Student: The target is a DUF177 domain-containing protein from Chromatiales.

Target sequence: MLTFPRTAQADPAEIESVFKEELAAMAPDELPLQRGMAHGSVADGERLSAMVIRADIDADHVRIRAGLFFSSVVAGCACHNDPTPMAEEAEYCEASFEIERPGGSTVVRLLD

Starting antibody Fv: VH: QVQLQESGPGLVAPSQSLSITCTVSGFSLTDEMLNWVRQPPGKGLEWLGMIWKDRYLFYNSALKSRLSISKDNSKSQVFLKMNSLHTDDTARYYCARDEGFVPAYWGQGTTLTVSS VL: DIVLTQSPASLSASVGETVTITCRASGNQYDRAAWYQQKQGKSPQLLVYYDDFRIDGVPSRFSGSGSGTQYSLKINSLQPEDFGSYYCQHGKAVDATFGGGTKLEIK

Predicted structure:
């Protein structure tokens, strides 16, 4: 279950930095990167970077729209003992994070 | 404080290659998003591409096959290379740093004329 | 691909009038726009980010609005220094798109 407990309790002035830190500590497979990928065949969120597009805060929710920058690789080149390095592609998608306060339960949706 | 300065060859023959340098000061390139934008004489603005960090490169899809953006963080420089120049590539070329998701801090631009 | 259709292409107005410039996107997944002013021989300057975030130092007579596929820049009480070209931009971080521009002439 996806949660952002620190972001859910952060002061408005710190929400963007806290969100980015919390996202960076998250396991990449909890994010919809595979569905958000445009160029490669396998999403690689190992070094995910995010930009906060908008943060809207009320008593019950923190709603964050973010741009997600990540990499993908091309799968299917690896026959047995293929020495060719896997090609990496730059990937970008946008997602909304609806974070419930104060516990941080979160719904993520890809934006097109 | 934040300053961007473009420099380039000014005049180039068709079919040749272009290299334009954006030299920045007042901030570090390492984590800032940099864009290239051009403007043909008397016409509108056309986004060419962007670089963020050492690994995120994106290009205008119509021009992607001819464009290359790179940077040298130690020299505070971003480079635009364009191959196979046409007279239609005559324009003022700008580099710009983002704030949020939009180019916000612009250089003065440098004019490129593609002519025999 | 998002296509931005900006209108009008040119506009004449008197000092003190209020004008509105519009930008229509061909897609409808984006709800942000940026507006730029470009004076003759100068670099573009960001005026409004999103539909209502005005950049520090930009006069309050400039305001943005809109949602979905239609965005507007409103200039209240035009001043002589406001003439020039105006561009909308779709705020997608990659593959950004500019509108065709509006030339505003003060008369």
């Amino acid at each position: 279950m996806l949660t952002f407990p620190r972001t859910a309790q952060a002061d408005p002035a710190e929400i963007e930095s806290v969100f980015k830190e919390e996202l960076a500590a998250m396991a990449p497979d909890e994010l919809p990167l595979q569905r958000g990928m445009a160029h490669g065949s396998v999403a690689d969120g190992e070094r995910l970077s995010a930009m906060v597009i908008r943060a809207d805060i009320d008593a019950d929710h923190v709603r964050i729209r973010a741009g997600l920058f990540f990499s993908s690789v091309v799968a299917g080149c690896a026959c047995h003992n293929d020495p060719t390095p896997m090609a990496e592609e730059a990937e970008y998608c946008e997602a909304s994070f609806e974070i419930e306060r104060p516990g941080g339960s979160t719904v993520v949706r890809l934006l097109d | 404080q934040v300053q961007l300065q473009e420099s380039g060859p000014g005049l180039v023959a068709p079919s040749q290659s272009l290299s334009i340098t954006c030299t920045v000061s007042g901030f570090s390139l390492t984590d800032e998003m940099l864009n290239w934008v051009r403007q043909p004489p008397g016409k509108g603005l056309e986004w060419l591409g962007m670089i963020w960090k050492d690994r995120y490169l994106f290009y205008n899809s119509a021009l992607k096959s001819r464009l290359s953006i790179s940077k040298d963080n130690s020299k505070s420089q971003v480079f635009l290379k364009m191959n196979s120049l046409h007279t239609d590539d005559t324009a003022r070329y700008y580099c710009a740093r983002d704030e949020g998701f939009v180019p916000a801090y612009w250089g003065q631009g440098t004019t490129l004329t593609v002519s025999s | 691909d998002i296509v931005l259709t900006q209108s009008p292409a040119s506009l004449s107005a008197s000092v003190g009038e209020t004008v509105t410039i519009t930008c229509r996107a061909s897609g409808n997944q984006y709800d942000r726009a940026a507006w730029y002013q470009q004076k003759q021989g100068k670099s573009p300057q960001l005026l409004v980010y999103y539909d209502d975030f005005r950049i520090d130092g930009v006069p309050s007579r400039f305001s943005g609005s809109g949602s979905g596929t239609q965005y507007s820049l409103k200039i209240n009480s035009l001043q002589p220094e406001d003439f020039g070209s105006y561009y909308c931009q779709h705020g997608k971080a990659v593959d950004a798109t500019f509108g065709g521009g509006t030339k505003l002439e003060i008369k």

Tutor: All structures and outcomes here come from computed predictions, not from measurements.

Student: Numbering each chain sequentially, heavy W52 rests on target S49, M51 and F69, and heavy F101 on target M51, I53 and Y92. Can heavy W52D with F101M out-bind the start in the prediction?

Tutor: Yes, it can, and it becomes our reference. Heavy D52 keeps only target F69, while heavy M101 adds F69 to its predecessor's contacts. Heavy D54 gains hydrogen bonds to target R47 and S49, and heavy R55 leaves R47. Less charge repulsion may help, but neither mutation can be credited alone.

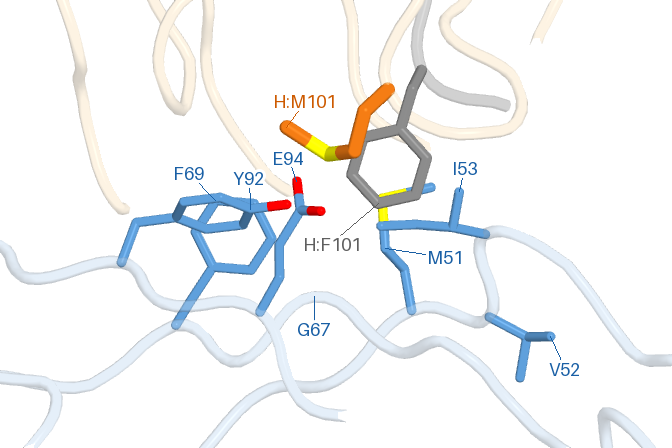
Heavy F101M near target M51, I53, F69 and Y92, with the old side chain gray, the new orange and the target blue. In every panel, a dashed line is a polar contact in that particular model; the description keeps to bonds found in a majority of the models.

Student: Heavy Y56 hydrogen-bonds to the target's R47 backbone and lies against R47, F69, F70, S71 and A90. Light Y30 touches target R65, Y92 through E94, L111 and D112. Classify the predicted effect of heavy Y56V with light Y30R: enhancing, neutral or detrimental?

Tutor: Strongly detrimental. No reliable binding pose emerges, perhaps because two broadly contacting rings go at once.

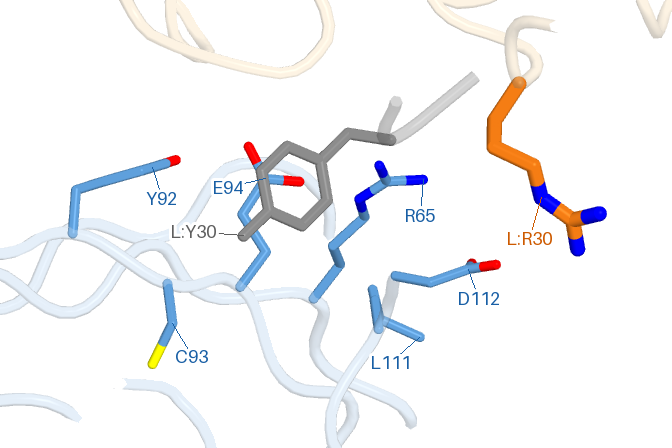
Light Y30R, laid onto the earlier pose, near target R65, Y92 and E94.

Student: Heavy M33 touches target M51 and F69; light R32 salt-bridges target E94 but sits near positive R65. Say whether heavy M33I with light R32H raises predicted binding.

Tutor: It doesn't; binding is flat. Isoleucine keeps both contacts, while histidine only grazes R65 and E94. Relieved repulsion may offset the lost bridge.

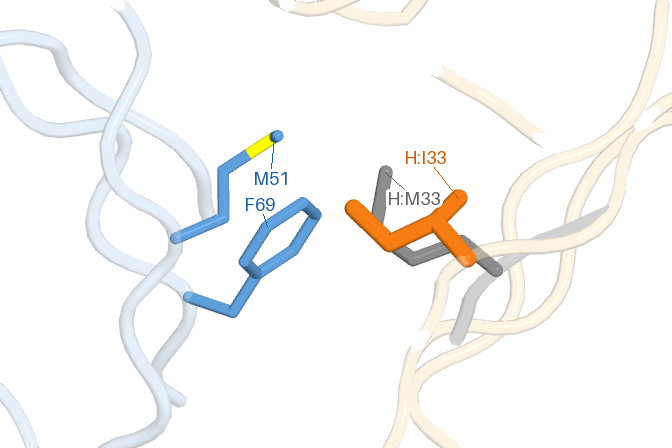
Heavy M33I beside target M51 and F69.

Student: Heavy G100 hardly reaches target M51 and I53, and light F53 has no lasting contact. Can heavy G100I with light F53D out-bind the reference in the model?

Tutor: Yes, it can, and both carry forward. Heavy I100 settles against target M51 and I53, plausibly covering a hydrophobic patch, though heavy M101 lets go of I53. Light D53 stays clear of the target, and heavy K64 gains a salt bridge to target E89. The two mutations' shares are unknown.

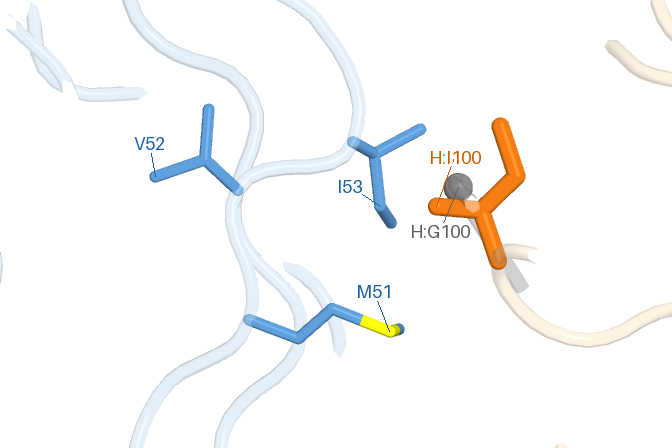
Heavy G100I beside target M51, V52 and I53.

Student: Light K92 salt-bridges target D112, and light V94 leans on target Y92. How would you classify light K92D with V94S for predicted affinity?

Tutor: Strongly detrimental. Both new residues merely brush target Y92. Losing a charge pair and a hydrophobic contact together probably explains it.

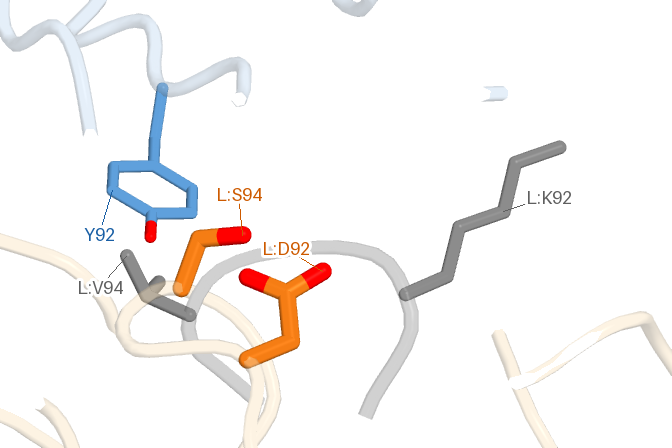
Light K92D and V94S near target Y92, with the old binder laid onto the new pose.

Student: Heavy F58 covers target F69, A90, E91 and Y92, and light Y50 meets target I53. Say whether heavy F58L with light Y50N raises predicted binding.

Tutor: It doesn't; it lowers it sharply, leaving no trustworthy pose. The smaller side chains probably cannot replace the rings' packing.

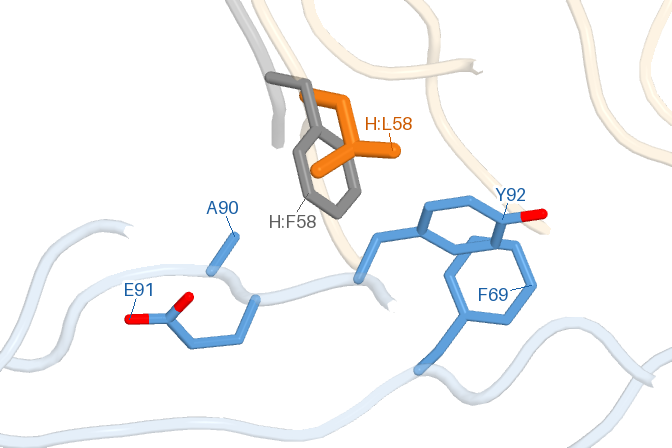
Heavy F58L with target F69, A90, E91 and Y92.

Student: Heavy Y56 and F58 share the surface around target F69 and A90. Is heavy Y56S with F58K expected to out-bind the reference?

Tutor: No, it falls far short, and the complex cannot be placed with confidence. A small polar group and a charge likely suit this largely nonpolar surface poorly.

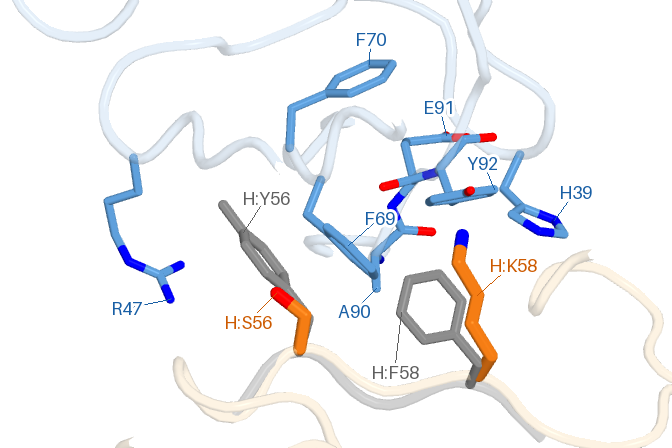
Heavy Y56S and F58K, laid onto the earlier pose, near target R47, F69 and Y92.

Student: Heavy Y56H alone replaces the ring spanning target R47, F69 through S71, and A90. Is the predicted effect enhancing, neutral or detrimental?

Tutor: Detrimental. Histidine keeps most of the packing and hydrogen-bonds to target S71, but loses A90 and the R47 backbone bond. It may be too small and polar.

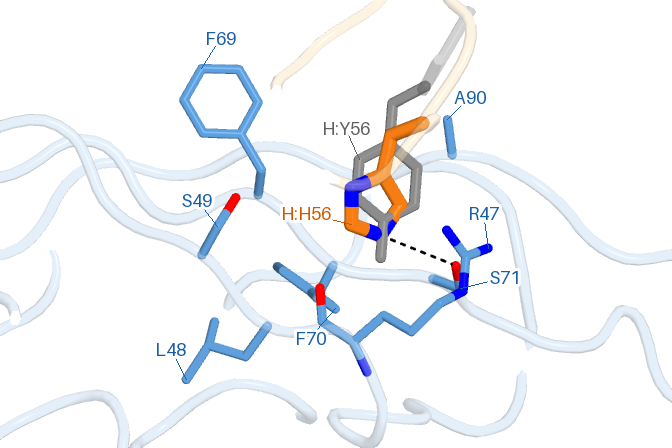
Heavy Y56H among target R47, F69, F70, S71 and A90.

Student: Heavy D52 touches target F69, within the patch heavy Y56 covers. Say whether heavy D52S with Y56M raises predicted binding.

Tutor: It doesn't; binding is about level. Serine skims target F69, while methionine holds F69, F70 and A90 without the R47 bond. This suggests nonpolar reach matters more than that hydrogen bond.

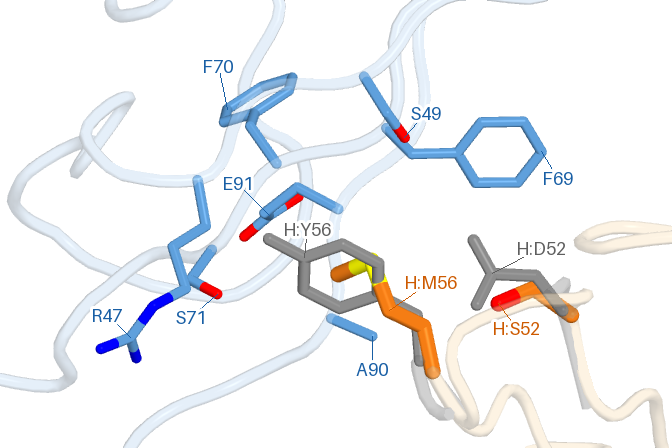
Heavy Y56M and D52S near target R47, F69, F70 and A90.

Student: Light K92 pairs with target D112, and light V94 touches target Y92. Can light K92I with V94Y out-bind the reference in the model?

Tutor: No, it ties. Both new residues contact target Y92, and the tyrosine also reaches A38 and H39. Added packing may compensate for the missing salt bridge.

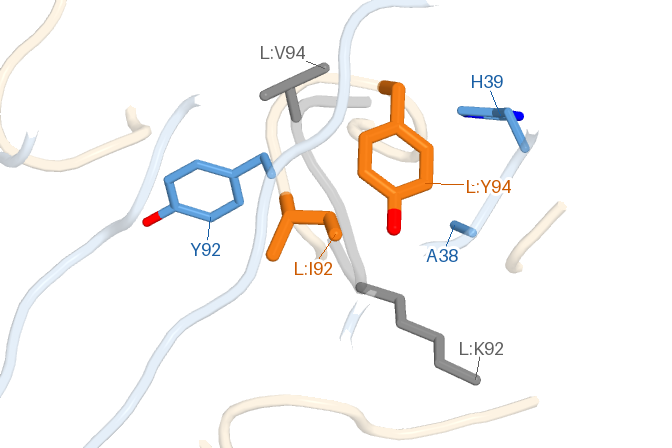
Light V94Y and K92I near target A38, H39 and Y92, with the old binder laid onto the new pose.

Student: Light G91 makes no persistent target contact. Classify the effect of light G91I on predicted affinity.

Tutor: Neutral. Isoleucine finds no partner either, and light Y30 slips off target L111 at no evident cost.

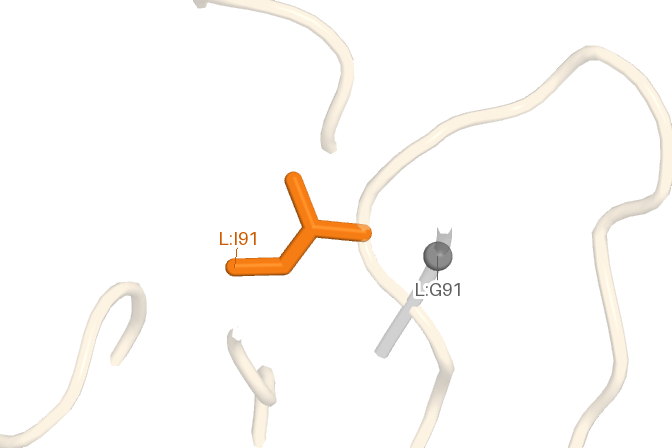
Light G91I, with no target residue close enough to draw.

Student: Light R54 also lacks a steady partner on the target. Say whether light R54L raises predicted binding.

Tutor: It doesn't; binding is flat, presumably because leucine stays outside the interface too.

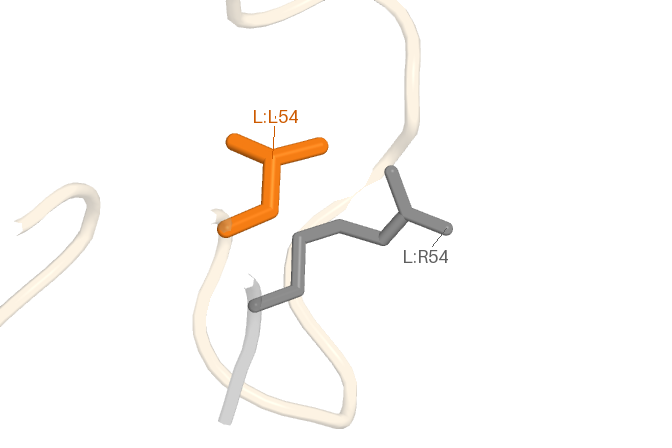
Light R54L, with no target residue within drawing range.

Student: Heavy Y56E puts an acid where tyrosine meets target R47, F69, F70, S71 and A90. Is it expected to out-bind the reference?

Tutor: No, it falls far short, with no dependable pose. Despite the positive R47 nearby, burying a carboxylate against the target's phenylalanines is probably too costly.

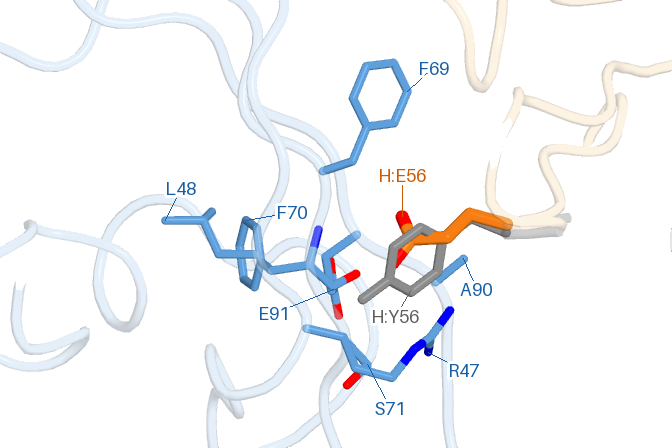
Heavy Y56E, laid onto the earlier pose, near target R47, F69 and F70.

Student: Light Q29 only grazes target D112. How does light Q29I classify for predicted affinity?

Tutor: Enhancing, so it joins the reference. Isoleucine itself hardly touches target R65, but light Y30 gains a backbone hydrogen bond to R65, and light R32 now lies against target I53 and R65. Heavy D54 loses its bond to target S49. The benefit may be indirect, through repositioning of the light loop.

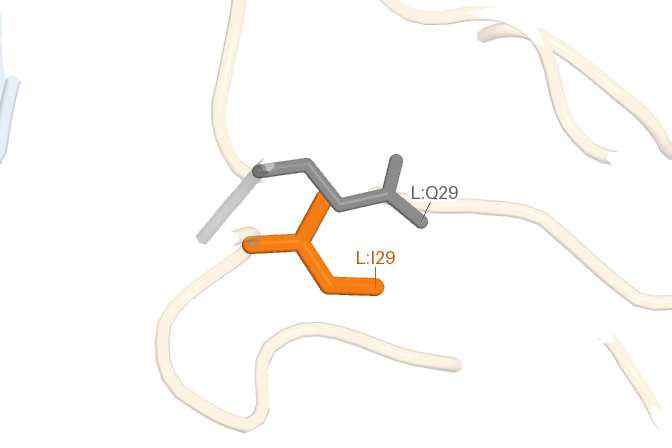
Light Q29I, with no target residue near enough to show.

Student: Heavy I100 sits on target M51 and I53. Say whether heavy I100K raises predicted binding.

Tutor: It doesn't; binding is about the same. Lysine keeps both contacts and hydrogen-bonds to the I53 backbone, while light R32 loses packing against target E94. Lysine's hydrocarbon stem probably stands in for isoleucine.

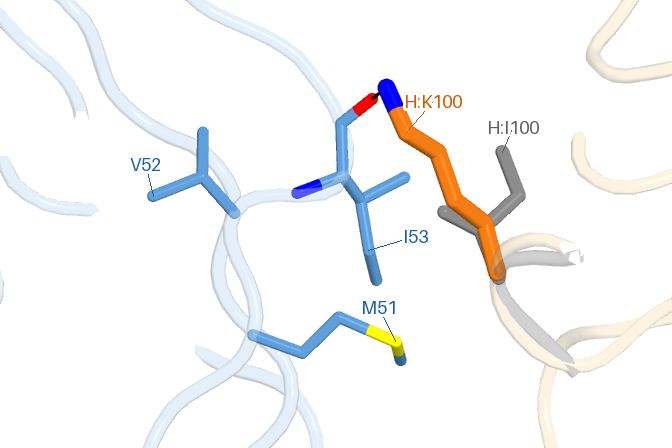
Heavy I100K beside target M51, V52 and I53.

Student: In this reference, heavy M33 touches target F69, while light K92 contacts target L111 and hydrogen-bonds to its backbone. Can heavy M33I with light K92D bind better in the model?

Tutor: No, it falls far short. Isoleucine keeps F69, but aspartate abandons L111 and only brushes target Y92. Heavy I100 and light R32 lose some packing too. Since heavy M33I appeared in a neutral round, suspicion falls on light K92D.

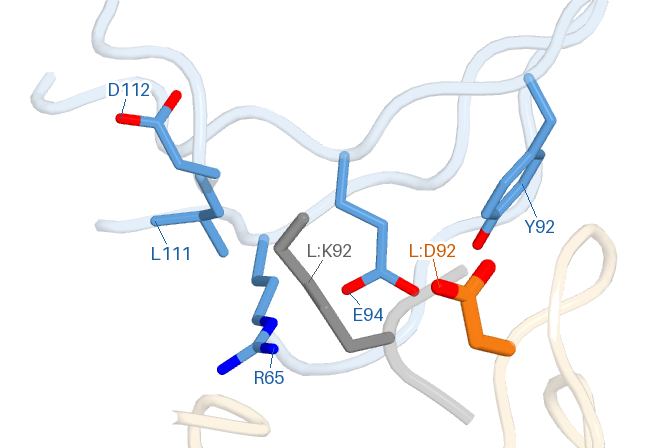
Light K92D near target Y92, E94, L111 and D112.

Student: Heavy D54 now just skims target R47 and S49, while light K92 holds target L111. Classify the predicted effect of heavy D54A with light K92D.

Tutor: Strongly detrimental. Alanine makes a backbone hydrogen bond to target R47, but light D92 loses L111 and lies near negative target E94. Every pair containing light K92D drops steeply, suggesting this acidic region disfavors another acid, though the mutation is never isolated.

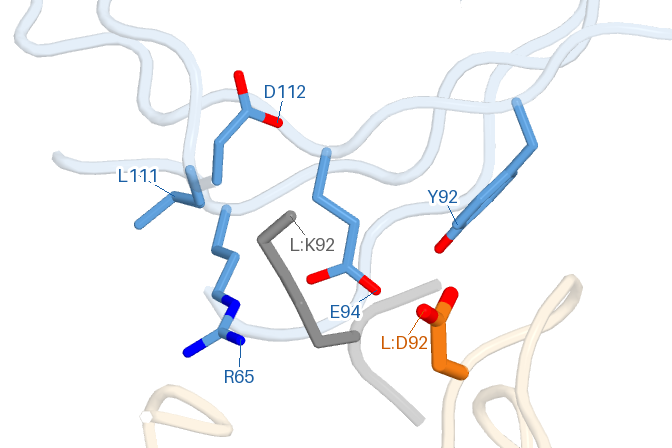
Light K92D with target R65, E94, L111 and D112.

Student: Heavy D54 lightly touches target R47 and S49, and heavy F58 spans target F69 and A90 through Y92. Say whether heavy D54N with F58L raises predicted binding.

Tutor: It doesn't; it lowers it. Asparagine grazes target S49, and leucine retains only A90 and Y92. Heavy M33 and Y56 also shed contacts, so the phenylalanine may brace its neighbors, although heavy D54N could contribute.

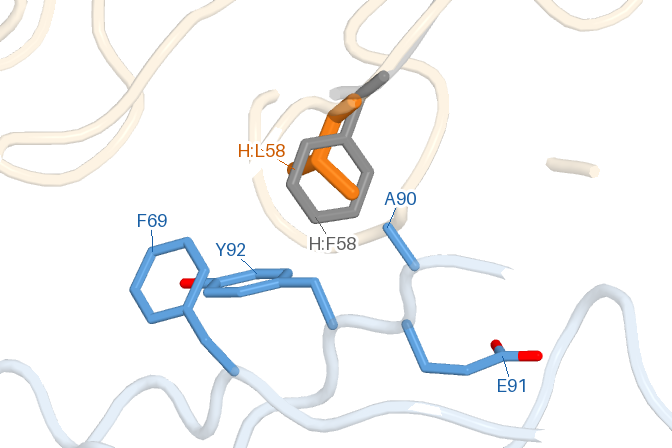
Heavy F58L beside target F69, A90, E91 and Y92.

Student: Which design comes out best overall?

Tutor: The one carrying heavy W52D, G100I and F101M with light Q29I and F53D. It is predicted to bind far better than the start, with a confidently modelled interface.

Its sequence: VH: QVQLQESGPGLVAPSQSLSITCTVSGFSLTDEMLNWVRQPPGKGLEWLGMIDKDRYLFYNSALKSRLSISKDNSKSQVFLKMNSLHTDDTARYYCARDEIMVPAYWGQGTTLTVSS VL: DIVLTQSPASLSASVGETVTITCRASGNIYDRAAWYQQKQGKSPQLLVYYDDDRIDGVPSRFSGSGSGTQYSLKINSLQPEDFGSYYCQHGKAVDATFGGGTKLEIK

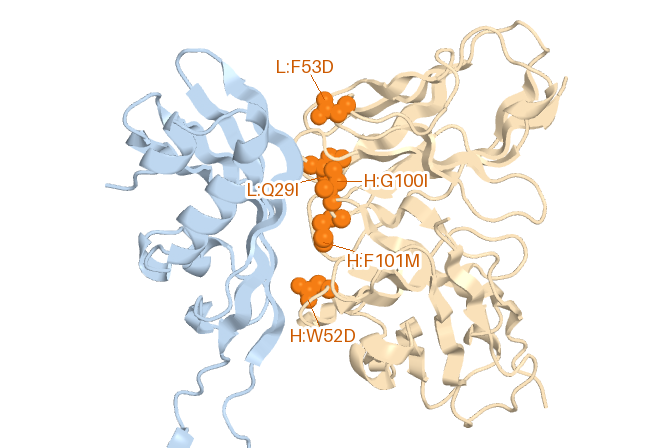
The whole final complex, with the target pale blue, the binder pale orange and side chains changed from the start as orange spheres.

Student: What does this target want from a binder?

Tutor: The predictions favor broad nonpolar cover of the target's strands around F69, A90 and Y92. That means phenylalanine at heavy 58 and a large, mostly nonpolar residue at heavy 56: tyrosine, or possibly methionine. Heavy M33, D52 and M101 surround target F69, and light V94 meets target Y92. Target M51 and I53 appear to suit a side chain with hydrocarbon reach at heavy 100, either isoleucine or lysine, with light Y50 also covering I53.

Around the edges, the predictions favor light I29, with light Y30 and R32 engaging target R65, light R32 pairing with target E94, light K92 holding target L111, and heavy K64 pairing with target E89. They argue against small or strongly polar residues at heavy 56, giving up the ring at heavy 58, and placing an acid at light 92 near target E94 and D112.